# Editing a minibinder against the strands of NapD

A lone histidine sat among the strands of the binding site on NapD, a chaperone from Burkholderiales, in the company of two glutamates and a patch of isoleucines. A 68-residue minibinder laid its first helix across this surface. All structures and outcomes described here were predicted by computation, and none was measured in an experiment.

Target sequence: MSSSGALLQCTQKTIESNALNISSAIVYAKSDREPDLREQLLQVQGVEVHASTEDGKIIVTIEAENDRDAIDTYEAIGRLDGVLNVAMIFQQTESHPDQELVKCK

Starting binder: PSRRLRRMLAILAALAVMLDADIRVYRYERDRGAEYLYFRVTLRRAPSRVDEYVLEDRGGEITMRRLN

Folding the sequences together gives this model.
């Protein structure tokens, strides 16, 4: 009876590896369009602007609930007027730095 | 690793590409709700120059300071 409630109490913490996609990208912009583009980037859901250079390089981070939303955001950035290219510097969620953390019996 | 640490590492990865640099983290600290990531930057075009920086994440606001 009580053992059915005691179950596998060590099997948590599996969702932090899949629940949130955090990635970064460099947005290459036409130099005379950079001020307007930075403002447009700030309006894109899940996008934050962290640094930029006067020659039109902009570092952004993209937070999304899943990989599909991250790709949609990446494509939306690429469609903004003045964007020459977007280089995705993708950092995967590491659920396996220590493979054995998931197993707890 | 924490969500904030992973975010800072993602920023450093982009910074390394943007600067064409080798970036080496050597210290990480948490203090009163802020997180600090200390790193060295060596530009591939000028490898004899090694600069040290700290990235601070305070309440989601990220800043960078030169140390040397």
């Amino acid at each position: 009876m009580s053992s059915s409630g005691a179950l596998l109490q060590c099997t948590q913490k599996t969702i932090e590896s899949n629940a949130l996609n955090i990635s970064s990208a460099i947005v290459y912009a036409k130099s005379d369009r950079e001020p307007d583009l930075r403002e447009q980037l700030l309006q894109v859901q899940g996008v934050e602007v962290h640094a930029s250079t006067e020659d039109g390089k902009i570092i952004v981070t993209i937070e999304a609930e899943n990989d599909r939303d991250a790709i949609d955001t990446y494509e939306a950035i690429g469609r903004l007027d003045g964007v020459l290219n977007v280089a995705m510097i993708f950092q995967q969620t590491e659920s396996h730095p220590d493979q054995e953390l998931v197993k707890c019996k | 690793p924490s969500r904030r640490l992973r975010r800072m590492l993602a920023i450093l990865a982009a910074l390394a590409v943007m600067l064409d640099a080798d970036i080496r983290v050597y210290r990480y600290e948490r203090d009163r709700g802020a997180e600090y990531l200390y790193f060295r930057v060596t530009l591939r075009r000028a490898p004899s120059r090694v600069d040290e920086y700290v990235l601070e994440d305070r309440g989601g606001e990220i800043t960078m300071r030169r140390l040397n």

The binder's Ile11 rested against that histidine, NapD's His50, and against Thr61. Earlier in the helix, Arg3 touched the target's Leu20 and formed a salt bridge with its Glu63, while Arg7 paired with its Glu48. Arg6 hydrogen-bonded to the backbone of NapD's Gln92, and the backbone of Ala10 to its Ser24. Farther along, the binder's Ala14, Leu15, Val17 and Met18 covered the target's Ile26, Ile59 and Ile89.

Every edit was made in the binder, and each mutant was built from and compared with the best design so far, called the template.

## Ile11 to Tyr and Leu15 to Trp

Following these two edits, NapD was predicted to be bound far worse than by the template. Ile11 had lain against the target's His50 and Thr61, and Leu15 against its Ile59, but the mutant could not be placed reliably. The aromatic rings may have been too bulky for a helix lying close to the strands.

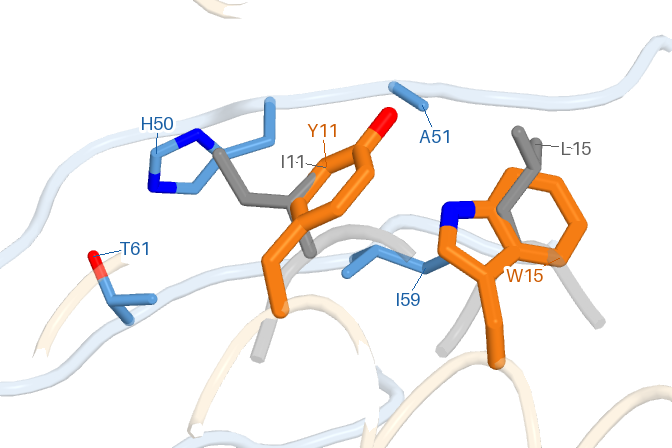
Ile11 to Tyr and Leu15 to Trp near NapD's His50, Ile59 and Thr61, with old side chains gray, new ones orange and target residues blue. Dashes in these pictures mark polar contacts in a single prediction; the description keeps to bonds found in a majority of the models.

## Arg24 to Thr, Arg32 to Gly and Arg44 to Tyr

For this mutant, predicted binding was about unchanged, and the template stayed. Position 24 in the first strand and loop positions 32 and 44 made no lasting contact with NapD before or after. Elsewhere, Arg7 gained packing against the target's Ile22 and Glu63, while Arg3 left its Leu20 and Arg6 lost the hydrogen bond to its Gln92. These shifts may have offset one another.

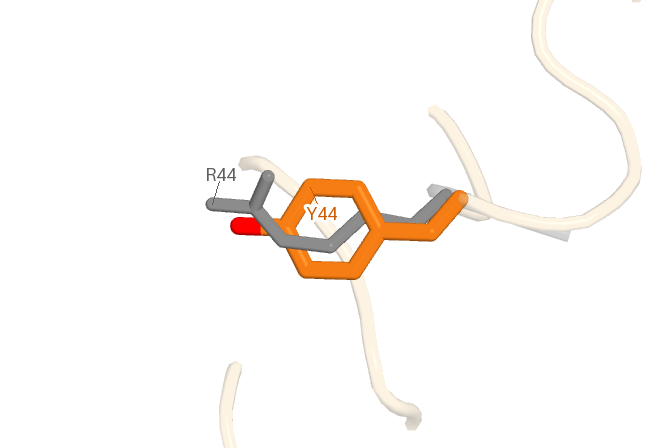
Arg44 to Tyr, with no target residue near enough to draw.

## Arg3 to Lys, Arg7 to Gly and Ala13 to Tyr

These edits appeared highly detrimental to modelled binding, leaving no dependable pose. The arginines had paired with NapD's Glu63 and Glu48, whereas Ala13 had only grazed its Ile89. Lysine keeps a positive charge, but glycine removes one and tends to loosen a helix, so position 7 was a plausible, though unproven, source of the loss.

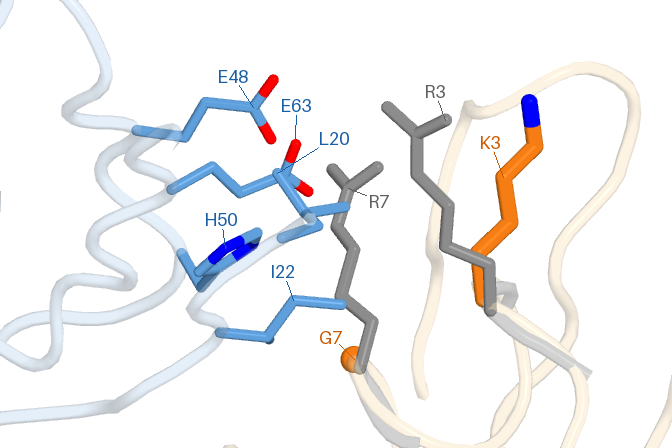
Arg3 to Lys and Arg7 to Gly, laid onto the template's pose beside NapD's Leu20, Glu48 and Glu63.

## Ala14 to Leu and Met18 to Gln

Versus the template, this mutant was predicted to bind far worse. Ala14 had nestled against the target's Ile59 and Ile89, and Met18 had stretched across its Thr53, Lys57 and Ile59. No convincing arrangement remained. Leucine may have overfilled a space suited to a methyl group, while glutamine, though close to methionine in length, offered a polar amide to a largely greasy surface.

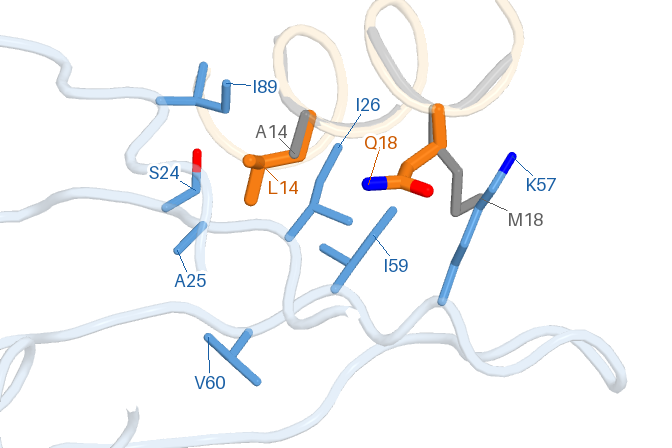
Ala14 to Leu and Met18 to Gln, laid onto the template's pose near NapD's Lys57, Ile59 and Ile89.

## Ala10 to His and Ile11 to Ser

With Ala10 changed to His and Ile11 to Ser, NapD was expected to be held far more weakly than by the template. The binder's position became uncertain. Ala10 had approached closely enough for its backbone to bond with the target's Ser24, probably leaving little room for a ring. Serine, meanwhile, lacked the hydrocarbon bulk that Ile11 had set against the target's His50 and Thr61.

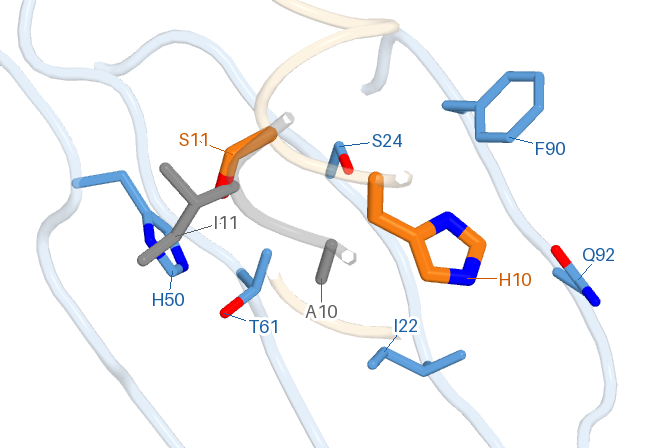
Ala10 to His and Ile11 to Ser, beside NapD's Ser24, His50 and Thr61.

## Ala13 to Ile, Ala14 to Gly and Met18 to Phe

The binding prediction for these three edits was much weaker than for the template, and no trustworthy pose emerged. Glycine removed the methyl group that had met NapD's Ile59 and Ile89, and a rigid ring replaced the flexible methionine beside its Thr53 and Lys57. Isoleucine also enlarged a residue that had just brushed the target's Ile89. Any of these could have disturbed the fit.

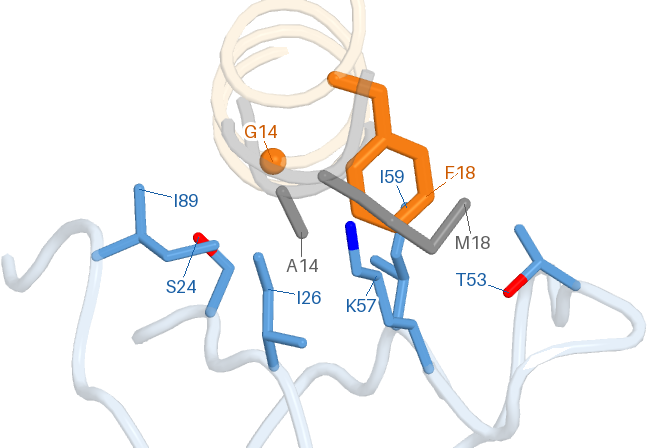
Met18 to Phe and Ala14 to Gly, with NapD's Thr53, Lys57, Ile59 and Ile89.

## Arg3 to Phe, Arg6 to Lys and Ala14 to Leu

This combination appeared harmful to predicted binding, and the binder sat differently. Phe3 kept neither of the arginine's contacts with NapD's Leu20 and Glu63. Where Arg6 had bonded to the target's Gln92, Lys6 paired with its Glu48 and Glu63 and lay against its Ile22, His50 and Thr61. Leu14 retained only the target's Ile59. The glutamates had found a new positive partner, but apparently that did not make up for the original fit.

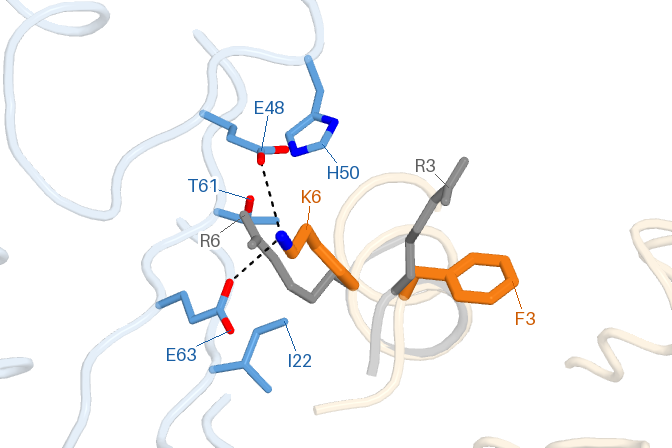
Arg6 to Lys and Arg3 to Phe near NapD's Glu48, His50 and Glu63, with the old binder laid onto the new pose.

## Ile11 to Leu, Ala14 to Arg and Leu15 to Glu

Compared with the template, this mutant was computed to bind far worse, with no reliable placement. Ala14 and Leu15 had both covered NapD's Ile59, and burying charges against that hydrocarbon would probably have been costly. The subtler change of branching at position 11, beside the target's His50 and Thr61, could not be judged separately.

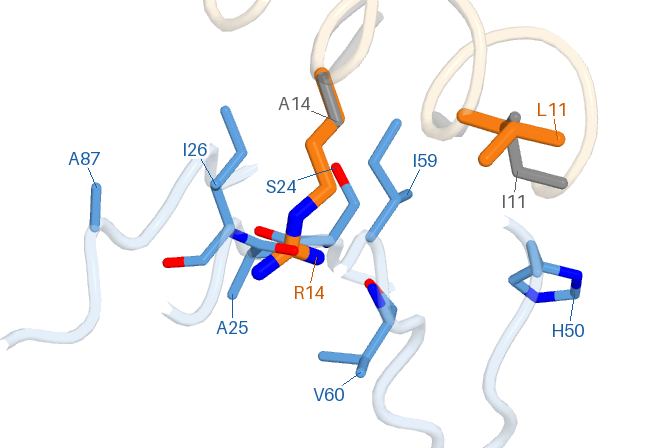
Ala14 to Arg and Ile11 to Leu, laid onto the template's pose near NapD's Ile26, His50 and Ile59.

## Arg4 to Ala and Thr42 to Arg

Following Arg4 to Ala and Thr42 to Arg, NapD was predicted to be bound better than by the template. Neither position 4 in the helix nor position 42 in the second strand touched it steadily, before or after. However, Arg7 gained packing against the target's Ile22, and Ile62, in the binder's fourth strand, reached the target's His50. The benefit may have come indirectly, through how the binder settled. Both edits were carried forward in the new template.

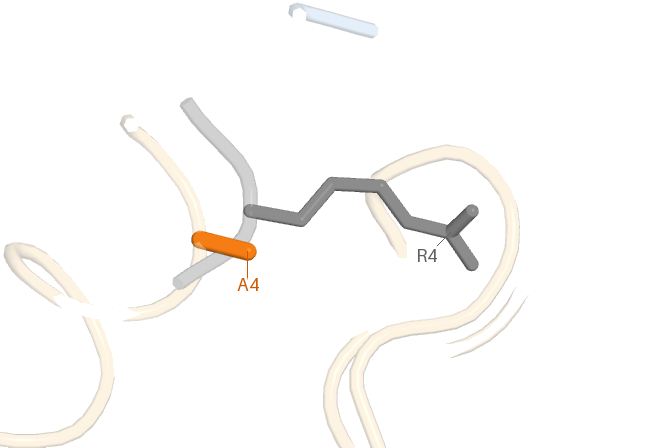
Arg4 to Ala, with no target residue within drawing range.

## Arg6 to Met and Glu61 to Val

For this pair, the binding prediction was about level with the template, which was kept. There, Arg6 lay against NapD's Ile22, formed a salt bridge with its Glu94 and bonded to its Gln92 backbone. Met6 gave up the polar bonds but leaned on all three residues, suggesting that a long side chain could suffice. Position 61, in the binder's fourth strand, stayed clear of the interface.

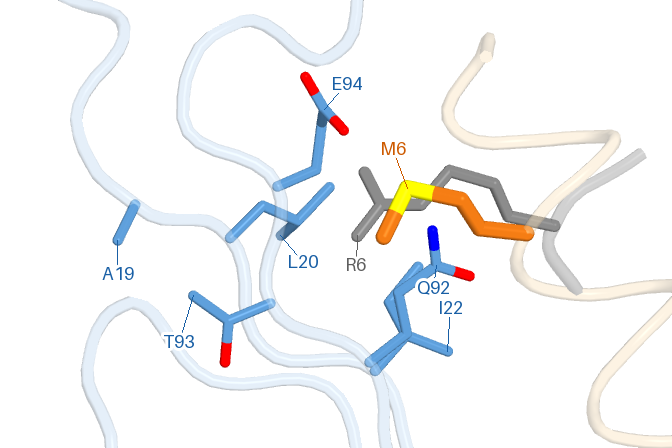
Arg6 to Met, beside NapD's Ile22, Gln92 and Glu94.

## Ser2 to Val, Arg3 to Asn and Ile11 to His

These edits appeared severely damaging to computed binding. In an altered pose, Asn3 lost the salt bridge to NapD's Glu63, and His11 lost the packing against its His50 and Thr61. Val2, in a previously uninvolved loop position, merely skimmed the target's Leu20, Ile22 and Glu63, which seemed a poor exchange for a charge pair and a hydrophobic contact.

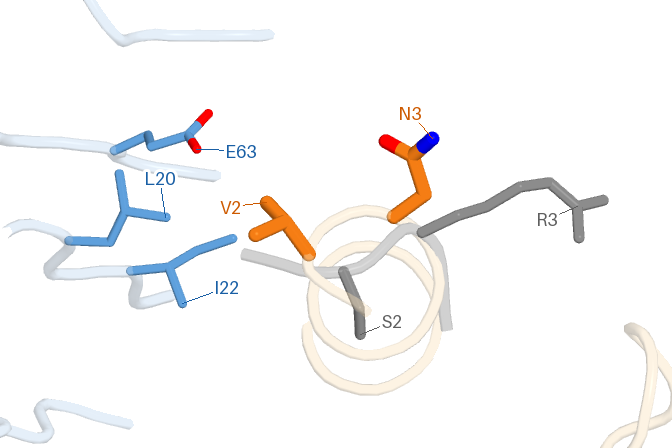
Arg3 to Asn and Ser2 to Val near NapD's Leu20, Ile22 and Glu63, with the old binder laid onto the new pose.

## Arg3 to His, Arg7 to Leu and Ile11 to His

Against the template, this mutant was predicted to bind far worse. The binder moved, and none of the new side chains held on to NapD. Leucine is uncharged and histidine mostly so at neutral pH, making them unlikely substitutes in the salt bridges to the target's Glu48 and Glu63. His11 again failed to reproduce the isoleucine's packing.

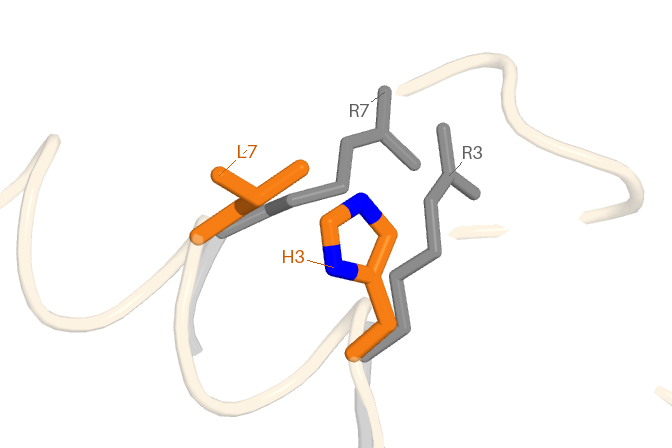
Arg7 to Leu and Arg3 to His, with the old binder laid onto the new pose and no target residue close enough to show.

## Arg6 to Met, Met18 to Phe and Val25 to Ile

After these edits, NapD was expected to be bound less well than by the template. Met6 packed as it had in the earlier, neutral mutant, and strand position 25 remained out of contact. Phe18 kept the methionine's partners and added the target's Ala51 and Ser52, but the binder's Ile62 came away from the target's His50. The ring may have nudged the binder aside, although its effect was not isolated.

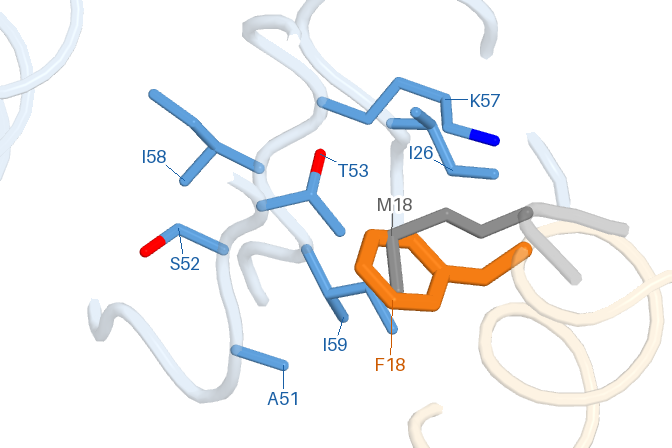
Met18 to Phe, among NapD's Ala51, Ser52, Thr53, Lys57 and Ile59.

## Ala4 to Arg, Ala46 to Asp and Glu61 to Arg

Here, predicted binding was weakened relative to the template. None of the three positions engaged NapD in either form, and Arg7 even gained a salt bridge to the target's Glu63, so the contacts did not explain the decline. Restoring Arg4 undid half of the earlier successful pair, but the other two edits could equally have been responsible.

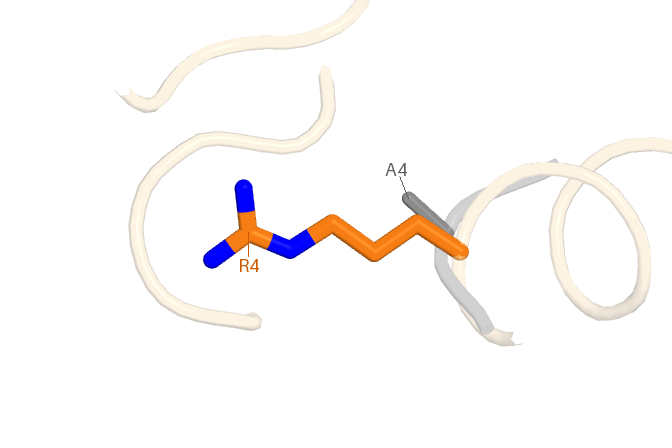
Ala4 to Arg, with no target residue near enough to appear.

## Leu12 to Pro and Arg32 to Gly

Leu12 to Pro with Arg32 to Gly appeared detrimental to modelled binding. Neither position had a stable partner on NapD before or after, yet Arg6 lost its hydrogen bond to the target's Gln92. Proline lacks the backbone hydrogen that a helix needs and may have distorted the binding helix. It was the likelier cause, since Gly32 had earlier been part of a neutral mutant.

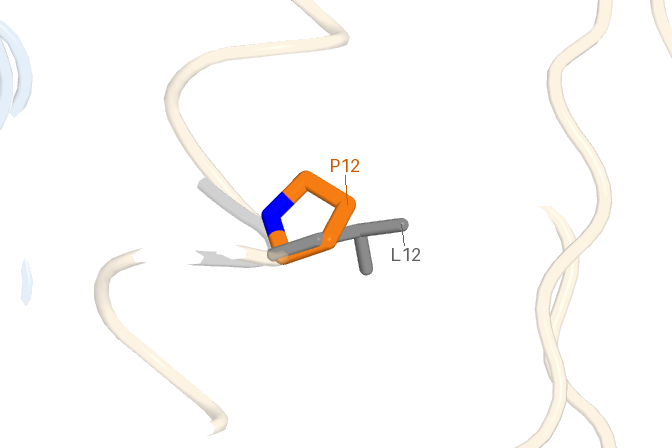
Leu12 to Pro, with no target residue close enough to draw.

## Ile11 to Leu and Met18 to Glu

Versus the template, this pair was computed to bind worse. The binder took another pose, in which Leu11 had left NapD's His50 and Thr61, and Glu18 had left its Thr53, Lys57 and Ile59. Glutamate formed no steady salt bridge with that lysine, suggesting that this spot offered mainly nonpolar packing, though the leucine may also have contributed to the move.

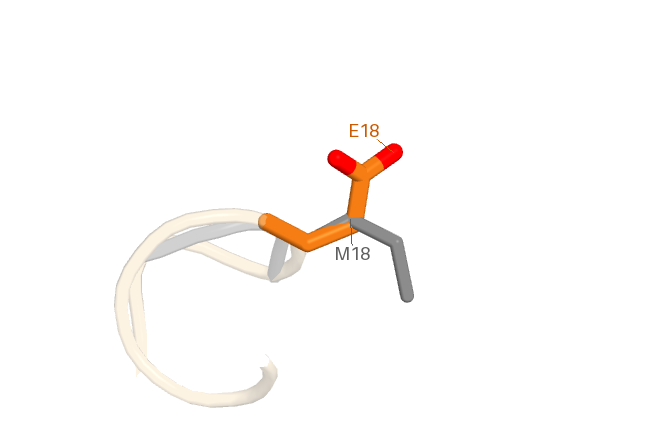
Met18 to Glu, with the old binder laid onto the new pose and no target residue in range.

## Arg3 to Leu, Ala14 to Gly and Met18 to Leu

Following these edits, the predicted hold on NapD was far weaker than the template's, and no pose was credible. Leu3 could not form a salt bridge with the target's Glu63, Gly14 had no side chain for its Ile59 and Ile89, and branched Leu18 had less reach than methionine. Both ends of the binding surface may have loosened together.

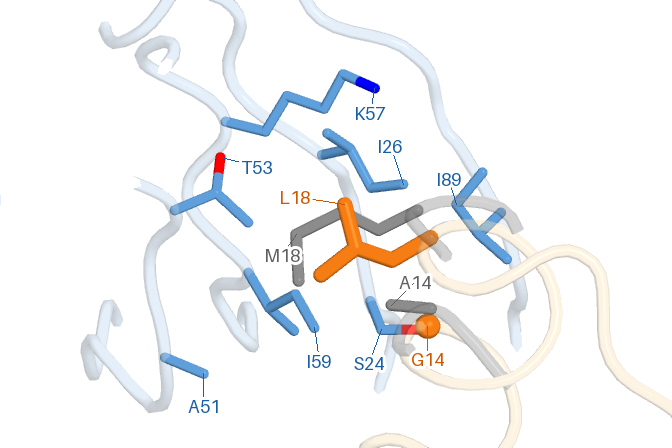
Met18 to Leu and Ala14 to Gly, near NapD's Thr53, Lys57, Ile59 and Ile89.

## Arg3 to Asn, Arg7 to His and Ala10 to Met

For this mutant, predicted binding fell far below the template's. In a changed pose, Asn3 and His7 lost the arginines' links to NapD's Glu63, Glu48 and Ile22. Ala10 had bonded to the target's Ser24 and touched its Phe90, whereas Met10 lay against its His50. Lost charge and added bulk probably combined to displace the helix.

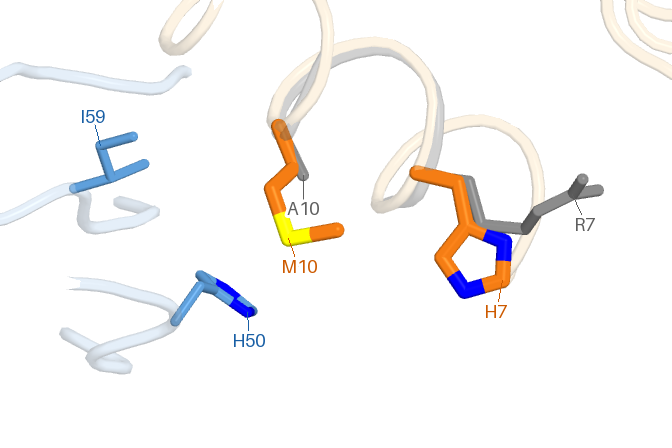
Ala10 to Met and Arg7 to His near NapD's His50 and Ile59, with the old binder laid onto the new pose.

## Pro1 to Gln, Leu43 to Pro and Tyr53 to Leu

These edits appeared beneficial to predicted binding, and all three were kept. They lay at the binder's amino terminus and in its second and third strands, without persistent target contacts before or after. An effect on the fold supporting the helix was possible, but the contacts offered no explanation, and no single edit could be credited.

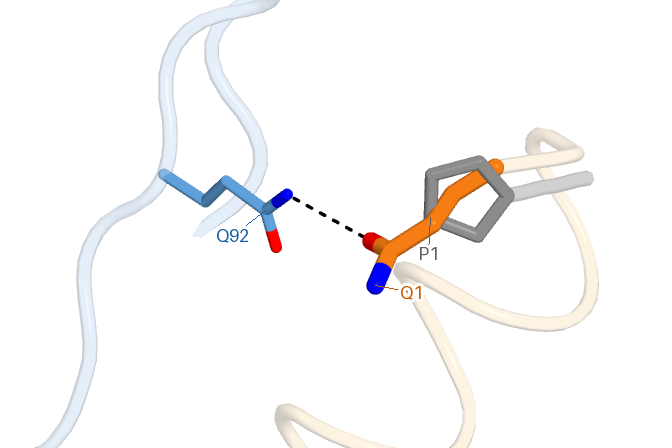
Pro1 to Gln, with NapD's Gln92.

## The final design and what NapD asked of a binder

That last mutant was the best design overall, predicted to bind far better than the start and with a confidently modelled interface. It carried Pro1 to Gln, Arg4 to Ala, Thr42 to Arg, Leu43 to Pro and Tyr53 to Leu.

Final binder: QSRALRRMLAILAALAVMLDADIRVYRYERDRGAEYLYFRVRPRRAPSRVDELVLEDRGGEITMRRLN

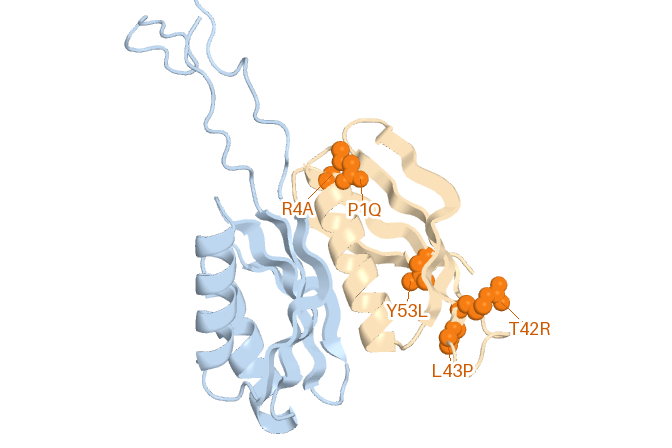
The final complex, with NapD pale blue, the binder pale orange and side chains that differ from the start as orange spheres.

The predictions favored keeping the helix's original binding face, and both gains came from edits outside it. Because edits always came in groups, the needs of single positions remained inferences. At one end, the favored side chains were long and positive: Arg3 paired with the target's Glu63, and Arg7 with its Glu48 and Glu63. Arg6, which finished against NapD's Ile22 and bonded to its Leu20 backbone, seemed more tolerant and could be exchanged for methionine.

Beyond these, the predictions favored nonpolar side chains of closely matched size. Alanine suited binder positions 10 and 14, near the target's Ser24 and Ile59. Ile11 and Ile62 shared the target's His50, Leu15 covered its Ile59, Val17 met its Ile26 and Ile89, and flexible Met18 spanned its Thr53, Lys57 and Ile59. The predictions disfavored mutants that removed Arg3 or Arg7, enlarged the two alanines, put polar, charged or aromatic residues on the hydrophobic face, or introduced glycine or proline into the helix.